Designing a nanobody against CopG

This site on the CopG protein poses a mixed chemical problem. Its loops present exposed backbone groups, which need well-aligned hydrogen-bond partners, beside nonpolar proline, methionine and valine side chains and several acidic residues. A binder has to fit both kinds of surface at once.

Target sequence: MNRRHFFKSAGALAALSALPTMPALAAPAGPEVQVFKSPTCGCCGAWVEHMRAAGFTVKVTEVDDTTAARKRLGLPDRYGSCHTATVGGYVLEGHVPAAEVKRLLAAKPKAIGLAVPGMPPSAPGMDVPGRKDPYQVLLVDSTGQSTVFANYPK

Starting nanobody: QVQLVESGGGLVQAGDSLRVSCAGSGFRMKYYTTGWFRQAPGKEREFVASIANERYTKYADSVRGRFTISRDNAESMMYLQMNSLKPEDTAVYYCAAWLSSDGEIKSLDEVLYWGQGTQVTVSS

Backbone model:
């Protein structure tokens, strides 16, 4: 006899209405953002604060060589920026706006992740006063090709 | 609007000490690498010292051991203590701010903000 005799009560149908929304894990805000940055990168620290303000739990690992972290995580060097992060199985390179990270995690596309190459002065965590330079958030697919995920400013 | 304003320059004799200051406004200094450059008459502007945070400073070889950079992020102040001054330290000293992951600067074009400069003159 299988486990059915442990749930013999006819209330199994009634119990379904009470159970479907139960959180499976004690994770406070979804998957943790893990960031690899140089200890000398102030703007990377500002980006971490941007992500935390948006509701992400963020763990920071300071490393001497962020290029090695990017390479280990499979993101081509041409998308490189000052820090590399992971969230929910995706790579985030550089000053990616938190709103785009949320959109990525909701859509769950097949991709390596998102990149904002370089350090555009207007990107979150850079926030150079008076600069409104346009920049793109790129979606990088498994072949290393990219498409525009978002254009900034909006 | 971002401003960097140097002060504390002057005329001193060789062997003397001098402290120059940089007051920053309009930005959050702690997120920047900041530093000092200098330009002697007829020469190109050259790196002197930089500070990314209290544990990460860098110096040009010509000033290492004599100059000390420091920064007070709460007051948005940066300082250069210059000891054992030599005539070859005579220059206009510029405060600068830039963004980089490694605290380094590869070209003067990477500097986002410059001060107006303060003259330091060291007589023999």

All structures and outcomes here are computed, and none rests on a binding measurement. Residues are numbered sequentially along each chain, not by an antibody scheme. Mutations are always in the binder, and each mutant is made from and compared with the reference, the best design so far.

1. Problem: A52 in CDR2 rests against the target's T40. Does A52S reduce predicted affinity? Solution: No, it seems steady, and the reference stays. Serine packs on T40 too, and the binder's Y31 gains a backbone hydrogen bond with the target's C43. Serine is close to alanine in size, and its hydroxyl apparently adds little.

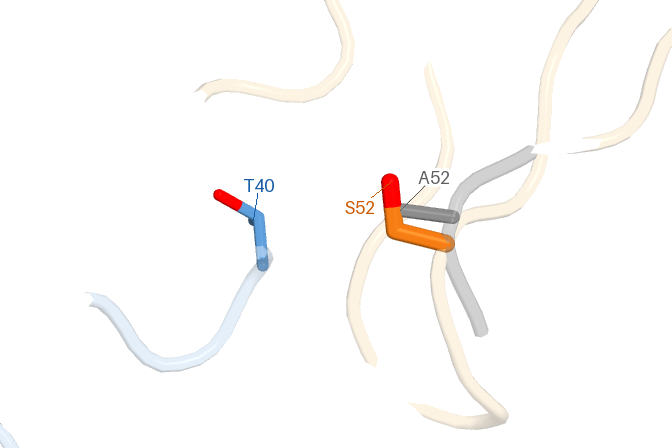
A52S beside the target's T40, with the old side chain gray, the new one orange and target residues blue. The close-ups each come from a single predicted structure, whose polar contacts are dashed; only those that persist from model to model count as bonds in the text.

2. Problem: N53 in CDR2 hydrogen-bonds to the backbone of the target's P39. Could you tell me whether N53R improves predicted affinity? Solution: No, it drops sharply, and the reference stays. No reliable bound structure emerges, so there are no new contacts to read. A long, charged arginine may not fit so close to the target's loop.

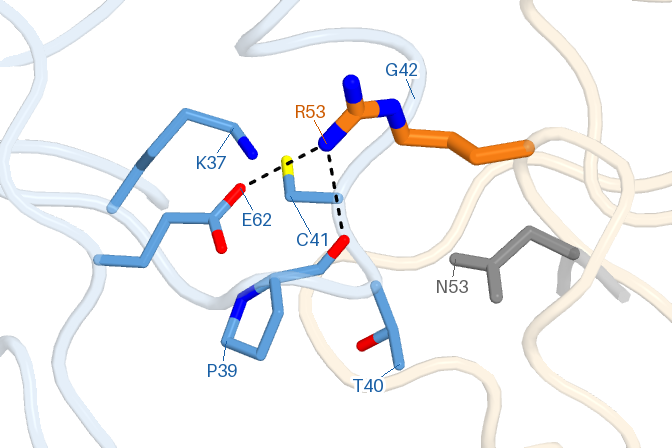
N53R with the target's K37, P39, T40, C41, G42 and E62.

3. Problem: In CDR3, K106 has no consistent target contact, while L112 packs against the target's V128. Would ordering K106R with L112Y be expected to give a better binder? Solution: Yes, a better one is predicted, and it becomes the reference. R106 still lacks a consistent contact, and Y112 keeps V128 as its partner. The broad ring may cover the valine more fully, but the two mutations cannot be credited separately.

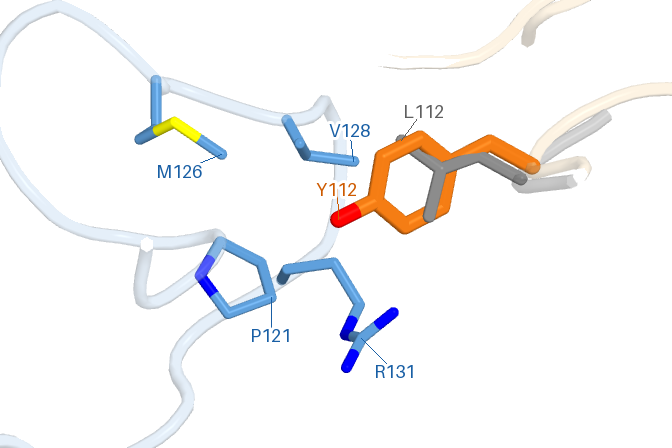
L112Y with the target's P121, M126, V128 and R131.

4. Problem: Y31 in CDR1 lies against the target's G42, A46 and E49, hydrogen-bonding to E49. S101 in CDR3 makes backbone-mediated hydrogen bonds with the target's S38, T40 and C41 and packs against C41 and C82. What is the expected outcome of Y31H with S101T? Solution: Probably much weaker binding, so the reference stays. H31 keeps the target's A46 and the E49 bond and adds a backbone bond with C43, but covers less of the helix. T101 loses the bond to the target's C41, perhaps because its extra methyl crowds the loop. Either mutation could be responsible, and new salt bridges from the binder's R28 and K30 to the target's E49 do not compensate.

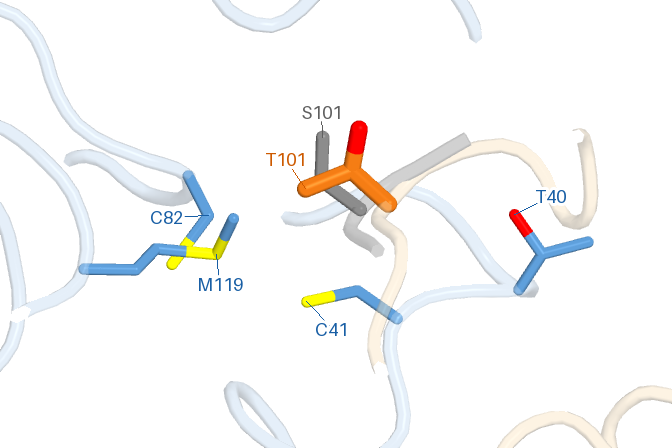
S101T with the target's T40, C41, C82 and M119.

5. Problem: N53G removes the side chain from the residue that bonds to the target's P39 backbone. Does it reduce predicted affinity? Solution: No, it seems steady, and the reference stays. Glycine only grazes the target's P39 and T40, while the binder's R28 gains a salt bridge to the target's E49. The lost hydrogen bond appears dispensable, or else is offset.

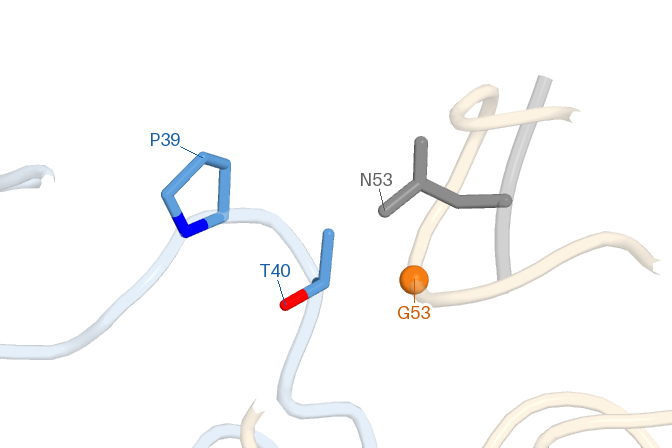
N53G near the target's P39 and T40, with the old binder laid onto the new pose.

6. Problem: N53T puts a short, branched alcohol at that same contact with the target's P39. Can you say whether it improves predicted affinity? Solution: No, it holds level, and the reference stays. Threonine keeps the hydrogen bond and adds packing on the target's T40. Taken with glycine and arginine, this suggests that staying compact matters more here than any particular contact.

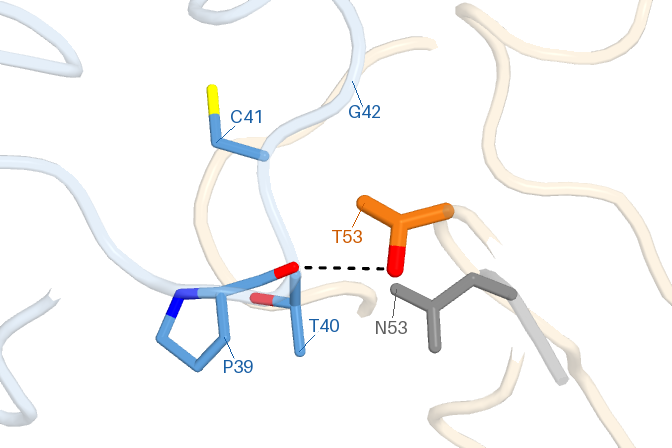
N53T with the target's P39, T40, C41 and G42.

7. Problem: D102 and G103 in CDR3 only brush the target's T40. Would ordering D102A with G103N be expected to give a better binder? Solution: No, a far worse one is predicted, and the reference stays. The complex can no longer be modelled with confidence. Such light contacts do not explain the loss. Aspartate and glycine often stabilize turns, so either may shape the loop that presents the binder's S101.

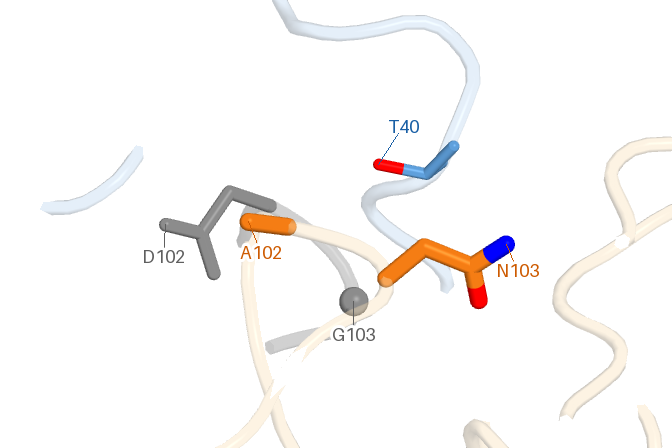
D102A and G103N beside the target's T40.

8. Problem: Y31 contacts the target's G42, A46 and E49, and A52 touches its T40. What is the expected outcome of Y31H with A52Y? Solution: Probably diminished binding, so the reference stays. H31 retains only the target's A46, while Y52 reaches T40 and G42. The binder's D102 gains a backbone bond to the target's T40, but N53 loses its bond to P39, and S101 loses those to T40 and C41. The bulky Y52 may push the loops apart, though histidine could share the blame.

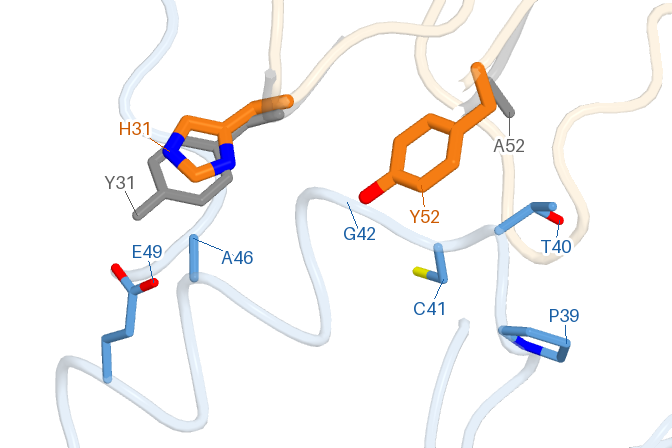
Y31H and A52Y with the target's P39, T40, C41, G42, A46 and E49.

9. Problem: Y112 packs against the target's V128. Does Y112G reduce predicted affinity? Solution: Yes, it seems to fall steeply, and the reference stays. Glycine makes no lasting contact, and the binder's S101 loses both its hydrogen bond and its packing with the target's C41. A large nonpolar surface here, whether leucine or tyrosine, probably covers V128 and steadies the rest of CDR3.

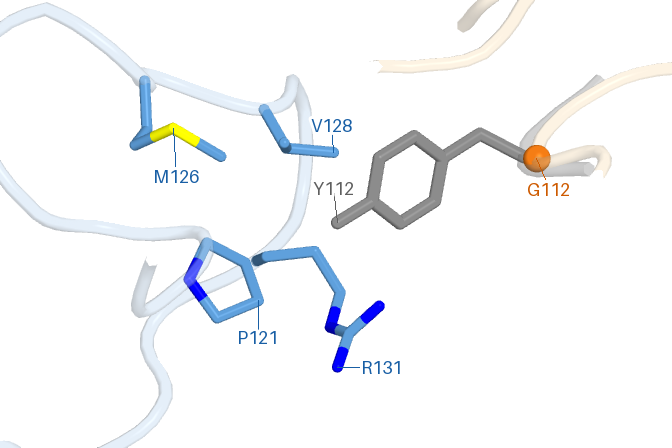
Y112G with the target's P121, M126, V128 and R131.

10. Problem: Y32 in CDR1 makes only glancing contact with the target's V128 and P129. Could you tell me whether Y32W improves predicted affinity? Solution: Yes, it improves, and this mutant becomes the reference. W32 packs against V128, and the binder's Y31 gains contact with the target's G45. The larger indole ring probably spans a gap that tyrosine leaves open, burying more of the valine.

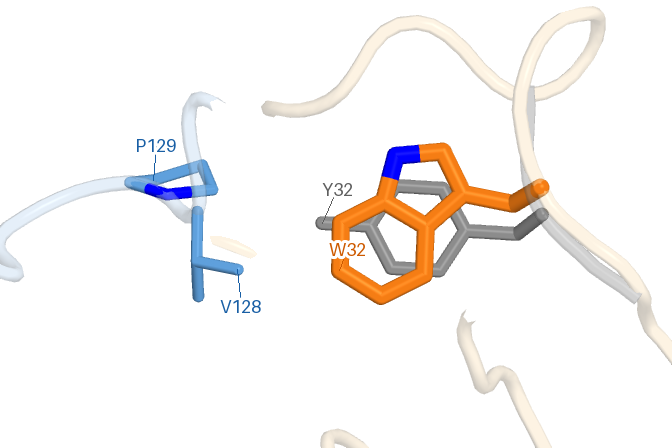
Y32W with the target's V128 and P129.

11. Problem: L99 in CDR3 lies against the target's M126. Would ordering L99A be expected to give a better binder? Solution: No, the prediction is far worse, and the reference stays. Alanine still touches M126, but the binder's S101 loses its backbone bond with the target's C41. The binder's R28 switches its salt bridge from the target's D127 to E49, and Y113 settles against V128. Trimming leucine probably leaves a cavity that lets the interface shift.

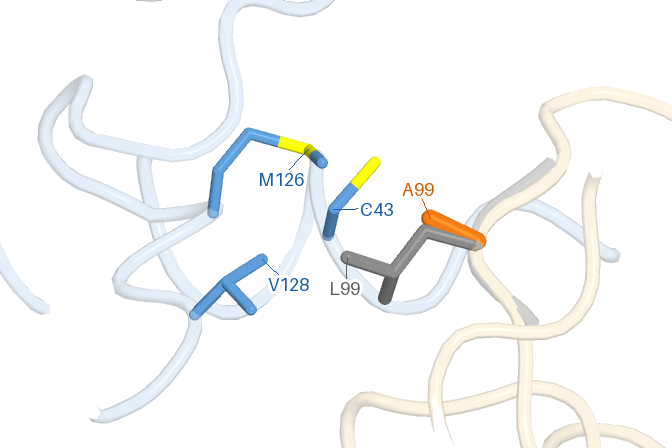
L99A with the target's C43, M126 and V128.

12. Problem: G26 in CDR1 just grazes the target's P129. What is the expected outcome of G26P? Solution: Probably diminished binding, so the reference stays. Proline has no consistent target contact, although the binder's Y31 regains packing and a hydrogen bond with the target's E49. The contacts explain little, but proline may forbid a backbone shape that glycine allows.

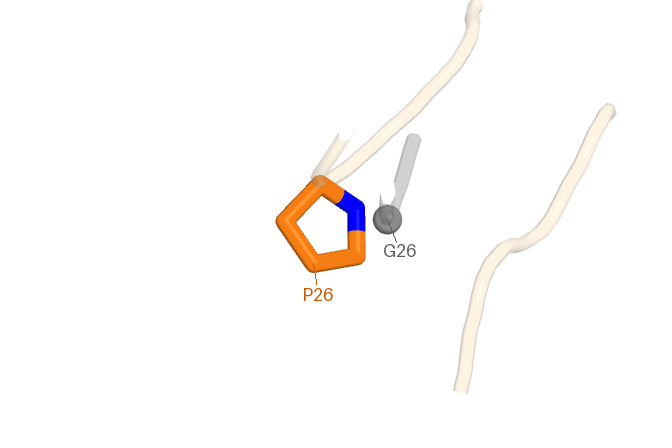
G26P, with no target residue close enough to be drawn.

13. Problem: A52 still rests on the target's T40. Does A52P reduce predicted affinity? Solution: No, it seems to increase, and this mutant becomes the reference. Proline keeps the T40 contact, the binder's R55 gains a salt bridge to the target's E62, and D102 gains a backbone bond to T40. The ring may stiffen CDR2 in a useful shape, which serine would not do, without the bulk of tyrosine.

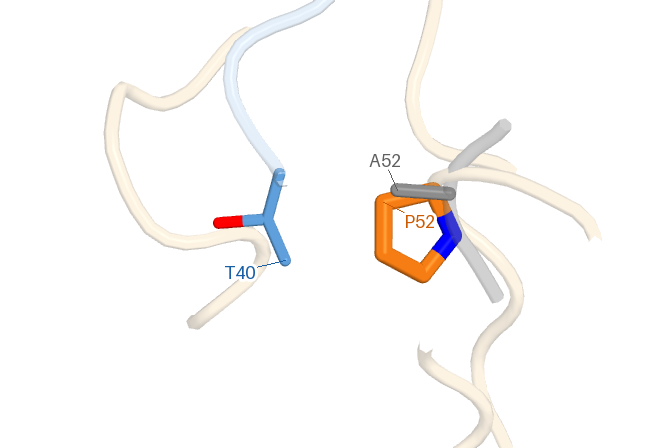
A52P beside the target's T40.

14. Problem: Y31 now packs on the target's G42, G45 and A46 and shares a backbone bond with C43. Y113 in CDR3 skims the target's V128 and P129. Can you say whether Y31Q with Y113F improves predicted affinity? Solution: No, it is steady, and the reference stays. Q31 keeps the target's C43 and A46 and hydrogen-bonds to the backbone of G125 and M126. F113 packs on P129, and the binder's R28 gains a salt bridge to the target's E49. These gains may balance the reduced helix packing, though neither mutation is tested alone.

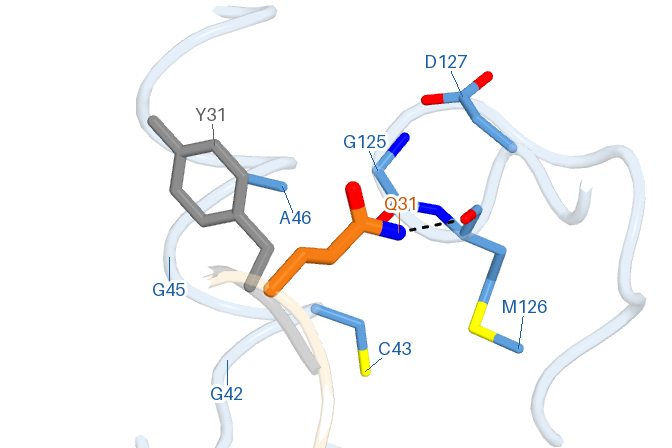
Y31Q with the target's G42, C43, G45, A46, G125, M126 and D127.

15. Problem: G103 lightly touches the target's T40, and Y113 its V128 and P129. Would ordering G103K with Y113E be expected to give a better binder? Solution: No, a much worse one is predicted, and the reference stays. K103 still only brushes T40, and E113 loses steady contact. The binder's W32 comes off the target's V128, and S101 loses its bonds to S38 and C41. Glutamate may suit this nonpolar patch poorly, or losing glycine may distort CDR3.

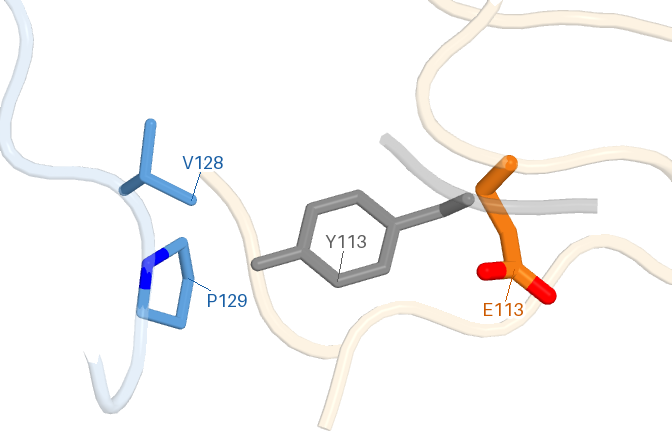
Y113E with the target's V128 and P129.

The best design overall is mutant 13, which carries Y32W, A52P, K106R and L112Y. It is predicted to bind far better than the starting nanobody, and its interface is modelled with confidence.

Final nanobody: QVQLVESGGGLVQAGDSLRVSCAGSGFRMKYWTTGWFRQAPGKEREFVASIPNERYTKYADSVRGRFTISRDNAESMMYLQMNSLKPEDTAVYYCAAWLSSDGEIRSLDEVYYWGQGTQVTVSS

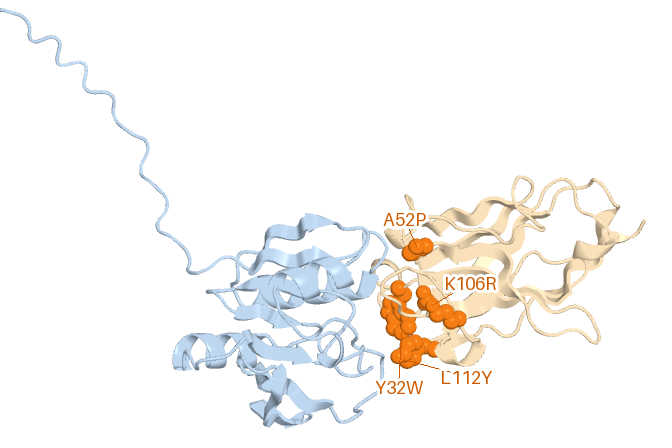
The final complex, with the target pale blue, the binder pale orange and side chains that differ from the start as orange spheres.

Against CopG, the predictions favor large nonpolar side chains on the target's M126 and V128: leucine at binder position 99, tryptophan at 32 and tyrosine at 112, the last introduced only alongside K106R. At the target's S38 to C41 loop, they favor keeping the binder's S101 and its hydrogen bonds, with proline at 52 and a compact residue at 53. The binder's Y31 covers the target's helix, though glutamine is tolerated there together with Y113F. Salt bridges from the binder's R28 and R55 to the target's D127 and E62 round out the interface, but a new salt bridge alone does not guarantee a predicted gain.

The predictions argue against shrinking L99 or Y112, arginine at 53 and proline at 26. Y31H, S101T, A52Y, D102A, Y113E and replacements of G103 also call for caution, although each is seen only in a pair and none can be blamed alone.